# Mutating a minibinder against a DUF4494 family protein

The target is a DUF4494 family protein from Prevotellamassilia timonensis, possibly a single domain of it.

Target sequence: MQKIIQTIECSVRYVKMQPDGRTLDAREVWLVEAYSYGEAQSCLGLALSQYAQDGADGLFVQQMKSVYYAEHLTDDEAAKQRYWRVRVKLTDRNHDTGKESSVTQQWLVRADTMGRATKLATETMGDSCEMVAVTELKYNGYIER

Starting binder, 70 residues: MKKSKNDLNNSDLELSYDEKGVLGVIVDDKEYEIVSDDPKEVLKKIKKIAGKKAEDYGVSLSVVKNMMKR

This is the structural model for those sequences.
């Protein structure tokens, strides 16, 4: 059976060293692409240990949640990446029965503003697709595979 | 798409650990709580609750120990 890349939302806590030598009790949410929760934990250690006062041993994973986004869109021109969840409704009508059905998807969009995220999502959407909501996701980073 | 393409609640497995020492598991929209200070016992209970999903998402003793350490 082939392993599948998972998208895992991880909440982490650590004492983060600042450039000025001060520390803070950081609570961060990272999106991690990995084959498993164990791999995601390792990826977080690699990415964050240099900023953690006690290295990887001081990194505490408080939550791990598998998530699914039907689309992953990135504005390549964004100066600062922010993360947006776009909720879209796809409507289909069965011409044989006249029944109308709809499904809702969540799209992950990386862009520096809500307007840019909305524009990118709209440019990707088809005619039978309706944007229902746009919400900023408070991710501190995204570890891609 | 691969799975759960139409579900607004698009999470197969969620693990959390609170300050009161309660490990939460959410699977198939059902919430479970595990209260134990032994990571091996916690892992055993996670596997019982989540079944194949614990294996599919790679929930190991290392993951549990990390979540439970202070």

The site includes the target strand from Phe60 to Ser66, a helix bearing Tyr37 and Gln41, and further strand residues around Arg87 and Gln106. The binder's first strand pairs with target Gln62, Met64 and Ser66 through backbone hydrogen bonds, while its N-terminal loop and its second and third helices meet the surrounding surface. However plausible, all structures and binding effects here are computed, not measured. Each design is made from and compared with the incumbent, the best design so far.

## The second helix, N-terminal loop and first strand

Design 1 changes binder Ser4 to Gly and Tyr57 to Ile, and predicted affinity decreases sharply. Ser4 has no lasting target contact, but Tyr57 rests against target Gln6, Tyr37 and Ser66 and shares a backbone hydrogen bond with Tyr37. The mutant cannot be placed reliably on the target. Loss of the broad aromatic ring is the likelier cause, though the two mutations are not separated.

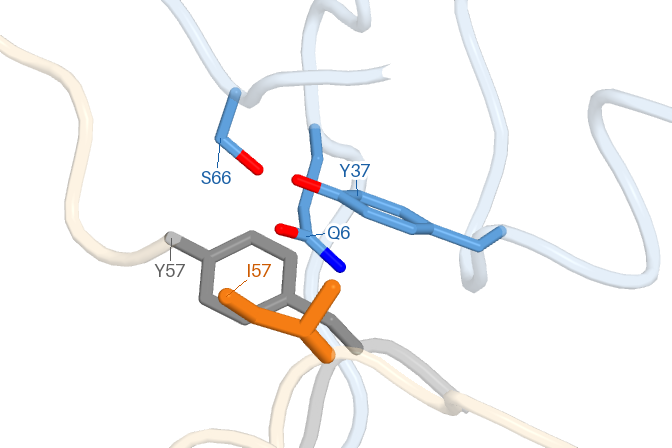
Tyr57 to Ile beside target Gln6, Tyr37 and Ser66, with the old side chain gray, the new one orange and target residues blue. Only one of the repeated predictions is pictured each time, with dashes for its possible hydrogen bonds; the text goes by what most predictions agree on, which may be fewer bonds.

Design 2 combines Asn6 to Glu with Ser11 to Asn. Predicted affinity decreases. In the incumbent, Asn6 only grazes target Val103 and Thr104, whereas Ser11 lies against target Lys65 and hydrogen-bonds to the backbone of target Ser66. The new binding mode is uncertain, but a longer amide may fit poorly where the small hydroxyl sits.

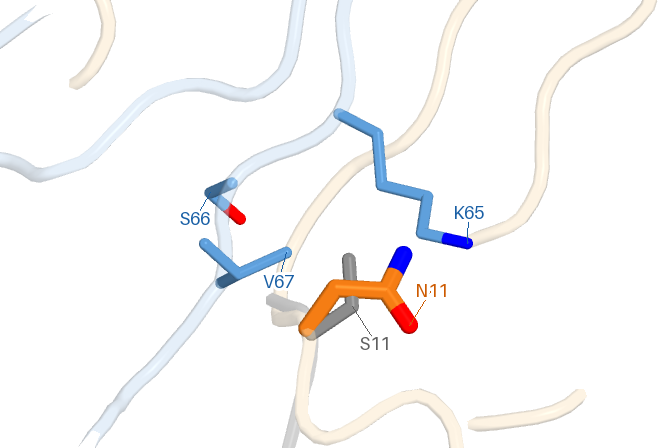
Ser11 to Asn, with target Lys65, Ser66 and Val67.

With Glu14 to Ser and Tyr32 to His, design 3 increases predicted affinity and becomes the incumbent. On the first strand, Ser14 keeps glutamate's hydrogen bond to target Gln63 and its contact with target Lys65, giving up only the packing against Gln63. Position 32, on the third strand, engages the target in neither form. No new contact explains the gain.

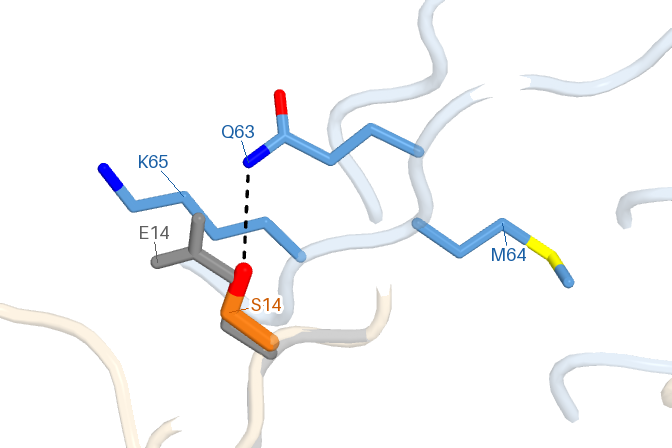
Glu14 to Ser, near target Gln63, Met64 and Lys65.

Design 4 takes Ser14 to Val and Ser62 to Asn, giving a large increase in predicted affinity. Val14 trades the hydrogen bond for packing against both target Gln63 and Lys65, while binder position 62 skims target Gln41 before and after. Valine favors strands and can nestle against the methylene groups of long polar side chains, which may account for the result, although Asn62 could contribute. Elsewhere, binder Ser11 gains a hydrogen bond to target Ser66, binder Asn10 loses its backbone pairing with target Tyr68, and binder Arg70 leaves target Phe60. Both mutations carry forward.

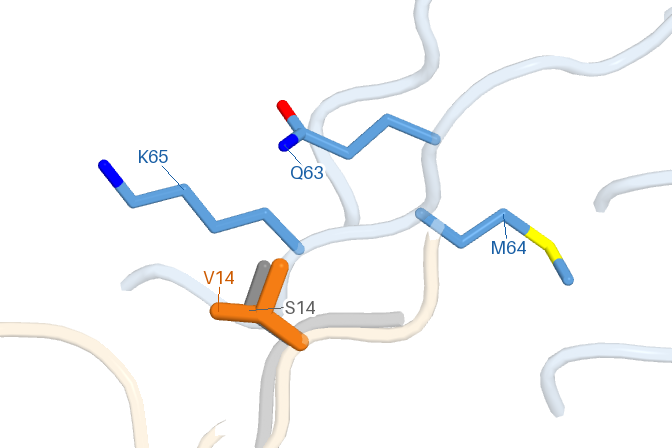
Ser14 to Val, alongside target Gln63, Met64 and Lys65.

## Around target Tyr37 and Ser66

Design 5 introduces Glu55 to Ile and Gly58 to Ala. Predicted affinity falls steeply. Glu55, in the second helix, only brushes target Met1, and Gly58, in the following loop, lightly touches target Ser36, Tyr37 and Gly38. No dependable complex emerges for the mutant. An added methyl group might crowd this approach or disturb a turn that needs glycine's flexibility.

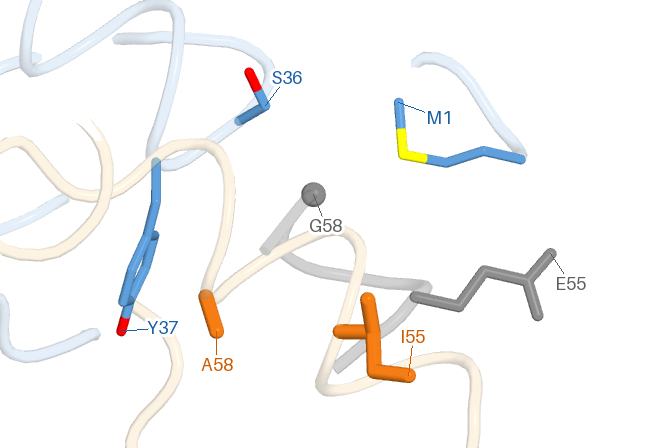
Gly58 to Ala and Glu55 to Ile, laid onto the earlier design's pose, with target Met1, Ser36 and Tyr37.

In design 6, Met1 to Glu and Ser11 to Val together decrease predicted affinity. Binder position 1 loses a faint contact with target Tyr68. Val11 still lies against target Lys65 but, lacking a hydroxyl, loses serine's hydrogen bonds to target Ser66. New backbone bonds from binder Asn10 to target Tyr68 and binder Asp12 to target Ser66 apparently do not compensate.

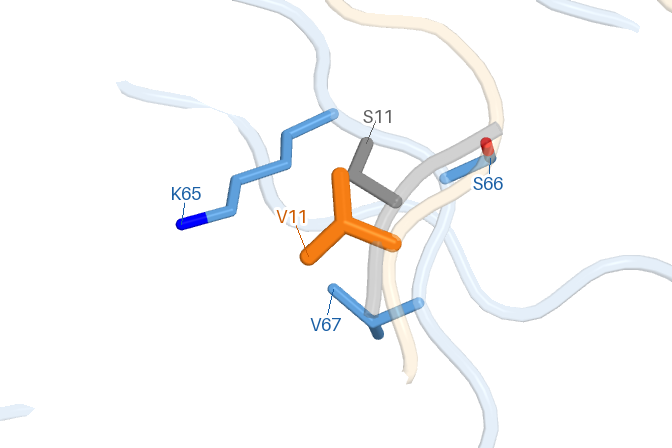
Ser11 to Val, next to target Lys65, Ser66 and Val67.

Design 7 pairs Leu13 to Met with Tyr57 to Thr, and predicted affinity decreases greatly. Both original side chains press against target Tyr37, and the Leu13 backbone also hydrogen-bonds to target Tyr37 and Ser66. The mutant's placement is unresolved. A flexible methionine and a small threonine probably cover the target's ring less well.

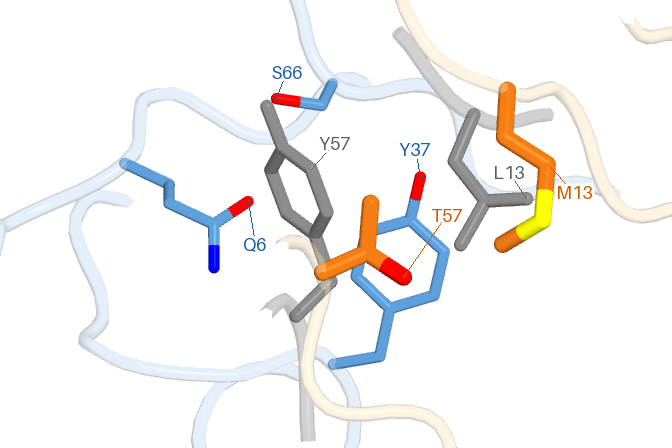
Tyr57 to Thr and Leu13 to Met, with target Gln6, Tyr37 and Ser66.

Met1 to Tyr and Val63 to Gln make design 8, whose predicted affinity is much lower. Tyr1 finds no stable partner. In the third helix, Val63 contacts target Tyr37 and Gln41, with a backbone hydrogen bond to the latter. Its replacement keeps Tyr37 but exchanges Gln41 for target Gly38 and Met64, and binder Met67 loses its own contact with Met64. The longer, polar side chain seems to disrupt a snug hydrophobic fit.

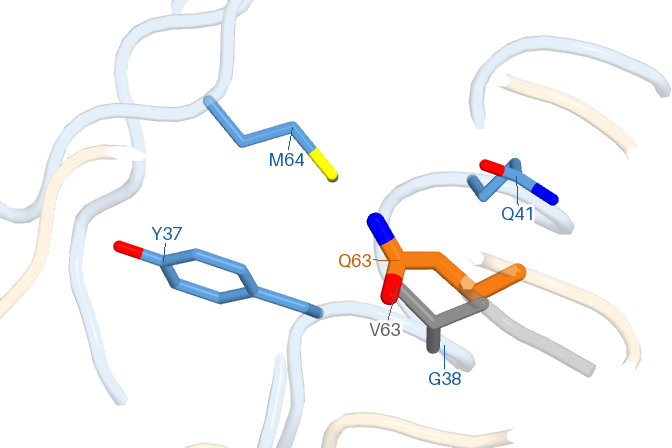
Binder Val63 to Gln, among target Tyr37, Gly38, Gln41 and Met64.

## The paired strand and its flanking contacts

Design 9 changes Lys5 to Arg and Val14 to Lys. The decrease in predicted affinity is large. Position 5 loses its backbone hydrogen bond with target Thr104. Lys14 still touches target Gln63 and Lys65, but places a positive charge beside that lysine, which may repel it. Hydrogen bonds from binder Ser11 to target Ser66 and from binder Lys69 to the target Leu59 backbone also disappear, so the cost may be spread across the interface.

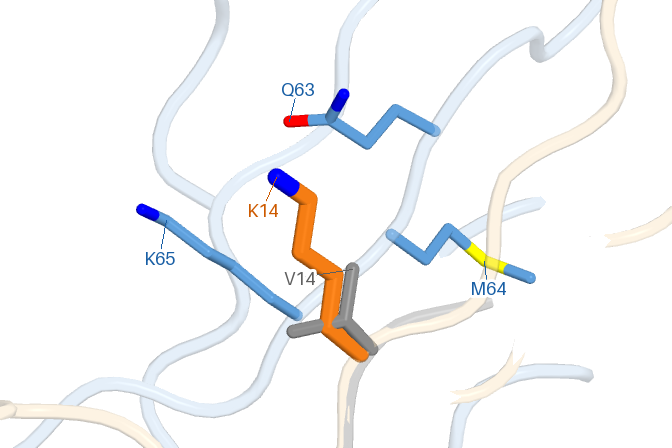
Val14 to Lys, beside target Gln63, Met64 and Lys65.

For design 10, Leu13 to Ala accompanies Lys69 to Phe, and predicted affinity drops sharply. The modelled complex is too uncertain to show new contacts. Alanine would retain little of leucine's reach toward target Tyr37. Phenylalanine might preserve lysine's packing against target Phe60, but cannot make its hydrogen bonds to the backbone of target Ala56 and Leu59. Either loss could matter.

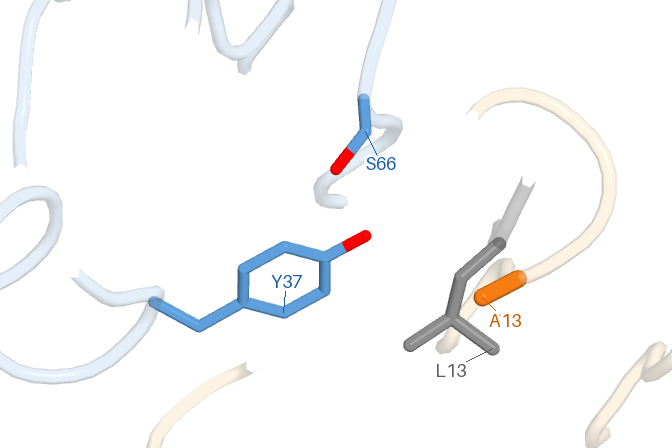
Leu13 to Ala, with target Tyr37 and Ser66.

Design 11, with Glu19 to Leu and Tyr57 to Arg, strongly decreases predicted affinity. Leu19 forfeits a salt bridge with target Arg27 and merely grazes target Arg13. Arg57 keeps tyrosine's contacts and adds a hydrogen bond to target Gln6. Binder Asp12, Asp56 and Val59 also gain contacts with target Ser66, Gln6 and Tyr37, respectively. The lost salt bridge, or the cost of putting a charge in the ring's place, may outweigh these additions.

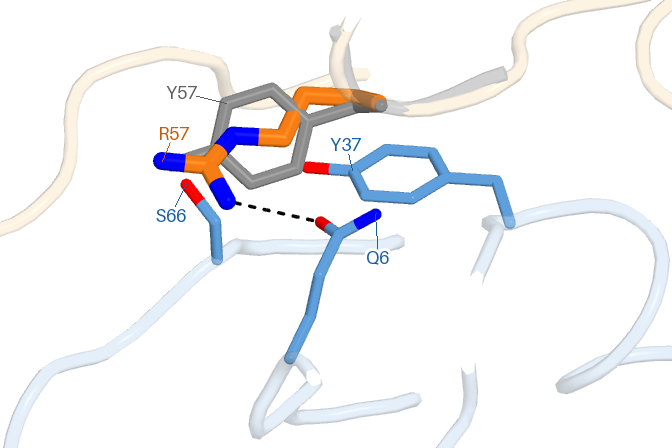
Tyr57 to Arg, near target Gln6, Tyr37 and Ser66.

Design 12 carries Leu8 to Glu and Lys69 to Glu, and predicted affinity decreases. Position 8 loses both its packing against target Arg87 and its backbone hydrogen bond to target Gln106. Glu69 cannot donate lysine's hydrogen bonds to target Ala56 and Leu59, and scarcely reaches target Phe60. These losses seem to exceed the benefit of a new salt bridge from binder Asp7 to target Arg87 and a hydrogen bond from binder Asn66 to target Gln41.

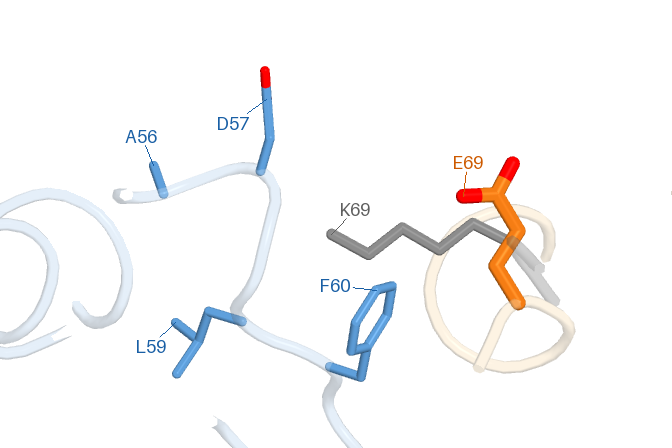
Lys69 to Glu, with target Ala56, Asp57, Leu59 and Phe60.

## The binder's body, loops and first strand

Design 13 changes Leu23 to Phe and Lys47 to Arg. Predicted affinity increases, making this the incumbent. Neither position, in the second strand and first helix respectively, holds a target contact before or after. However, binder Leu8 now settles against target Thr104, and binder Asp56 against target Met1. An indirect adjustment of the binder's fold is possible, but neither mutation can be singled out.

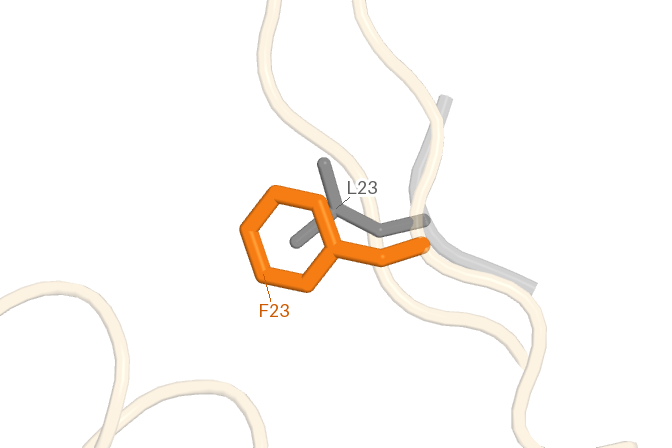
Leu23 to Phe, with no target residue close enough to be drawn.

Ser11 to Gly and Ser60 to Glu, in design 14, lower predicted affinity. Binder position 60 stays clear of the interface. Gly11 forms a backbone bond with target Ser66 but loses serine's side-chain hydrogen bonds and its contact with target Lys65. Binder Leu8 also releases target Thr104 and Gln106, while binder Asn10 gains hydrogen bonds to target Tyr68 and Gln106, and binder Val59 meets target Tyr37. Together with the asparagine and valine designs, this suggests a preference for serine's small hydroxyl.

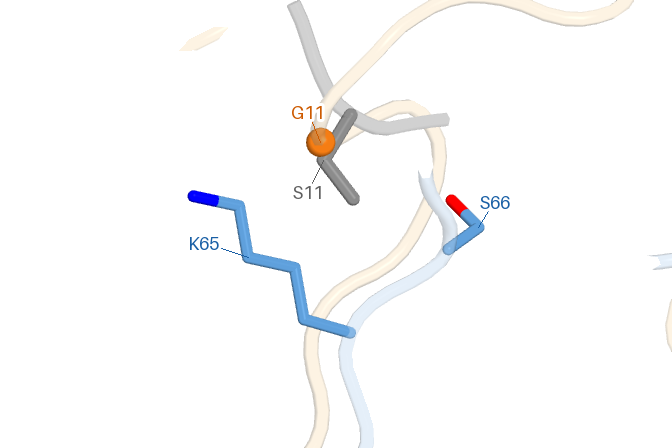
Ser11 to Gly, beside target Lys65 and Ser66.

Design 15 joins Lys3 to Arg with Leu15 to Gln, and predicted affinity decreases by a wide margin. In the incumbent, Lys3 leans on target Tyr68, while Leu15 contacts target Tyr37 and pairs its backbone with target Met64. The mutant has no trustworthy bound arrangement. As at binder position 63, glutamine may be too polar to replace an aliphatic neighbor of Tyr37.

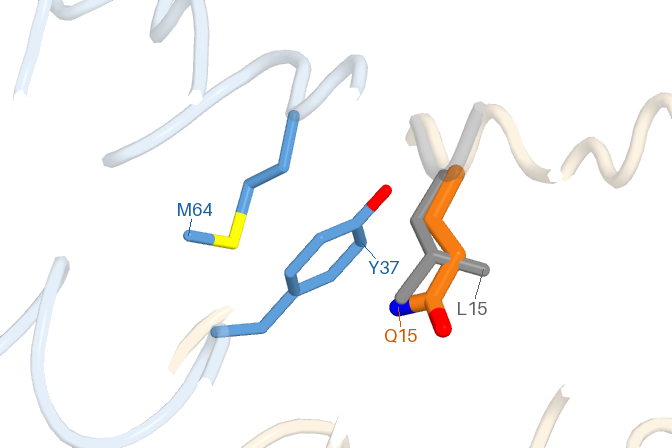
Leu15 to Gln, with target Tyr37 and Met64.

Design 16 makes Asn6 to Gly and Leu8 to Ile, leaving predicted affinity essentially unchanged. Where Asn6 skims target Ser102 through Thr104, Gly6 forms a backbone bond with target Gln106. Ile8 gives up leucine's backbone bond to Gln106 and contact with Thr104, resting instead against target Arg85, Arg87 and Gln106. Binder Asp56 loses target Met1. The exchanges appear to balance, and the incumbent stays.

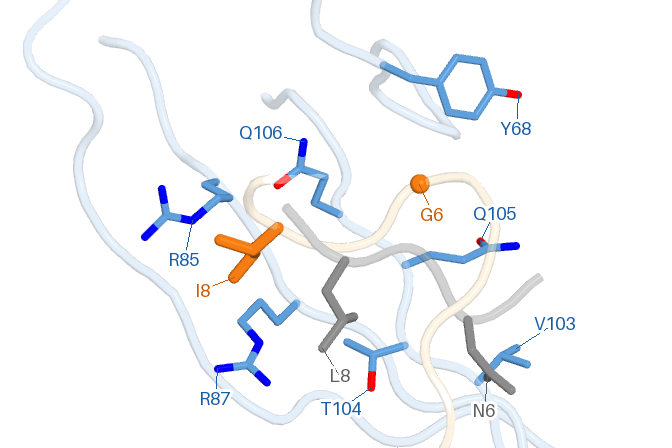
Leu8 to Ile and Asn6 to Gly, near target residues including Arg85, Arg87, Thr104 and Gln106.

## The whole interface

Design 13 is the best overall, with a confidently modelled interface and a large increase in predicted affinity over the start. Its net mutations are Glu14 to Val, Leu23 to Phe, Tyr32 to His, Lys47 to Arg and Ser62 to Asn.

Final binder: MKKSKNDLNNSDLVLSYDEKGVFGVIVDDKEHEIVSDDPKEVLKKIRKIAGKKAEDYGVSLNVVKNMMKR

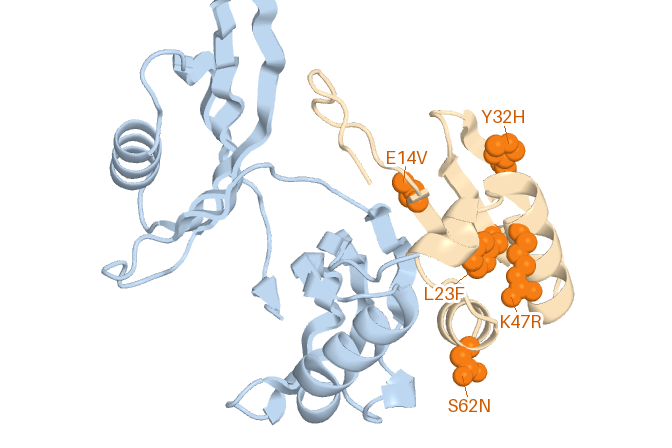
The whole final complex, with the target pale blue, the binder pale orange and side chains that differ from the start as orange spheres.

Because mutations come in pairs, preferences at single positions remain inferences. The predictions favor a binder strand paired with target Gln62 through Ser66, and hydrophobic cover for target Tyr37 from binder Leu13, Leu15, Val63 and the aromatic Tyr57. At binder position 14, beside target Gln63 and Lys65, they favor a compact, uncharged residue, especially valine. At binder position 11 they favor serine, whose hydroxyl bonds to target Ser66.

At the edges, the predictions support keeping an acidic residue at binder position 19 for target Arg13 and Arg27, a lysine at 69 for the target backbone near Leu59, and a glycine at 58. Binder position 8 appears to accept leucine or isoleucine. They disfavor shrinking the side chains around target Tyr37 or making them more polar, placing a long charged residue at binder position 14, and removing the hydrogen-bonding groups of binder Ser11 or Lys69.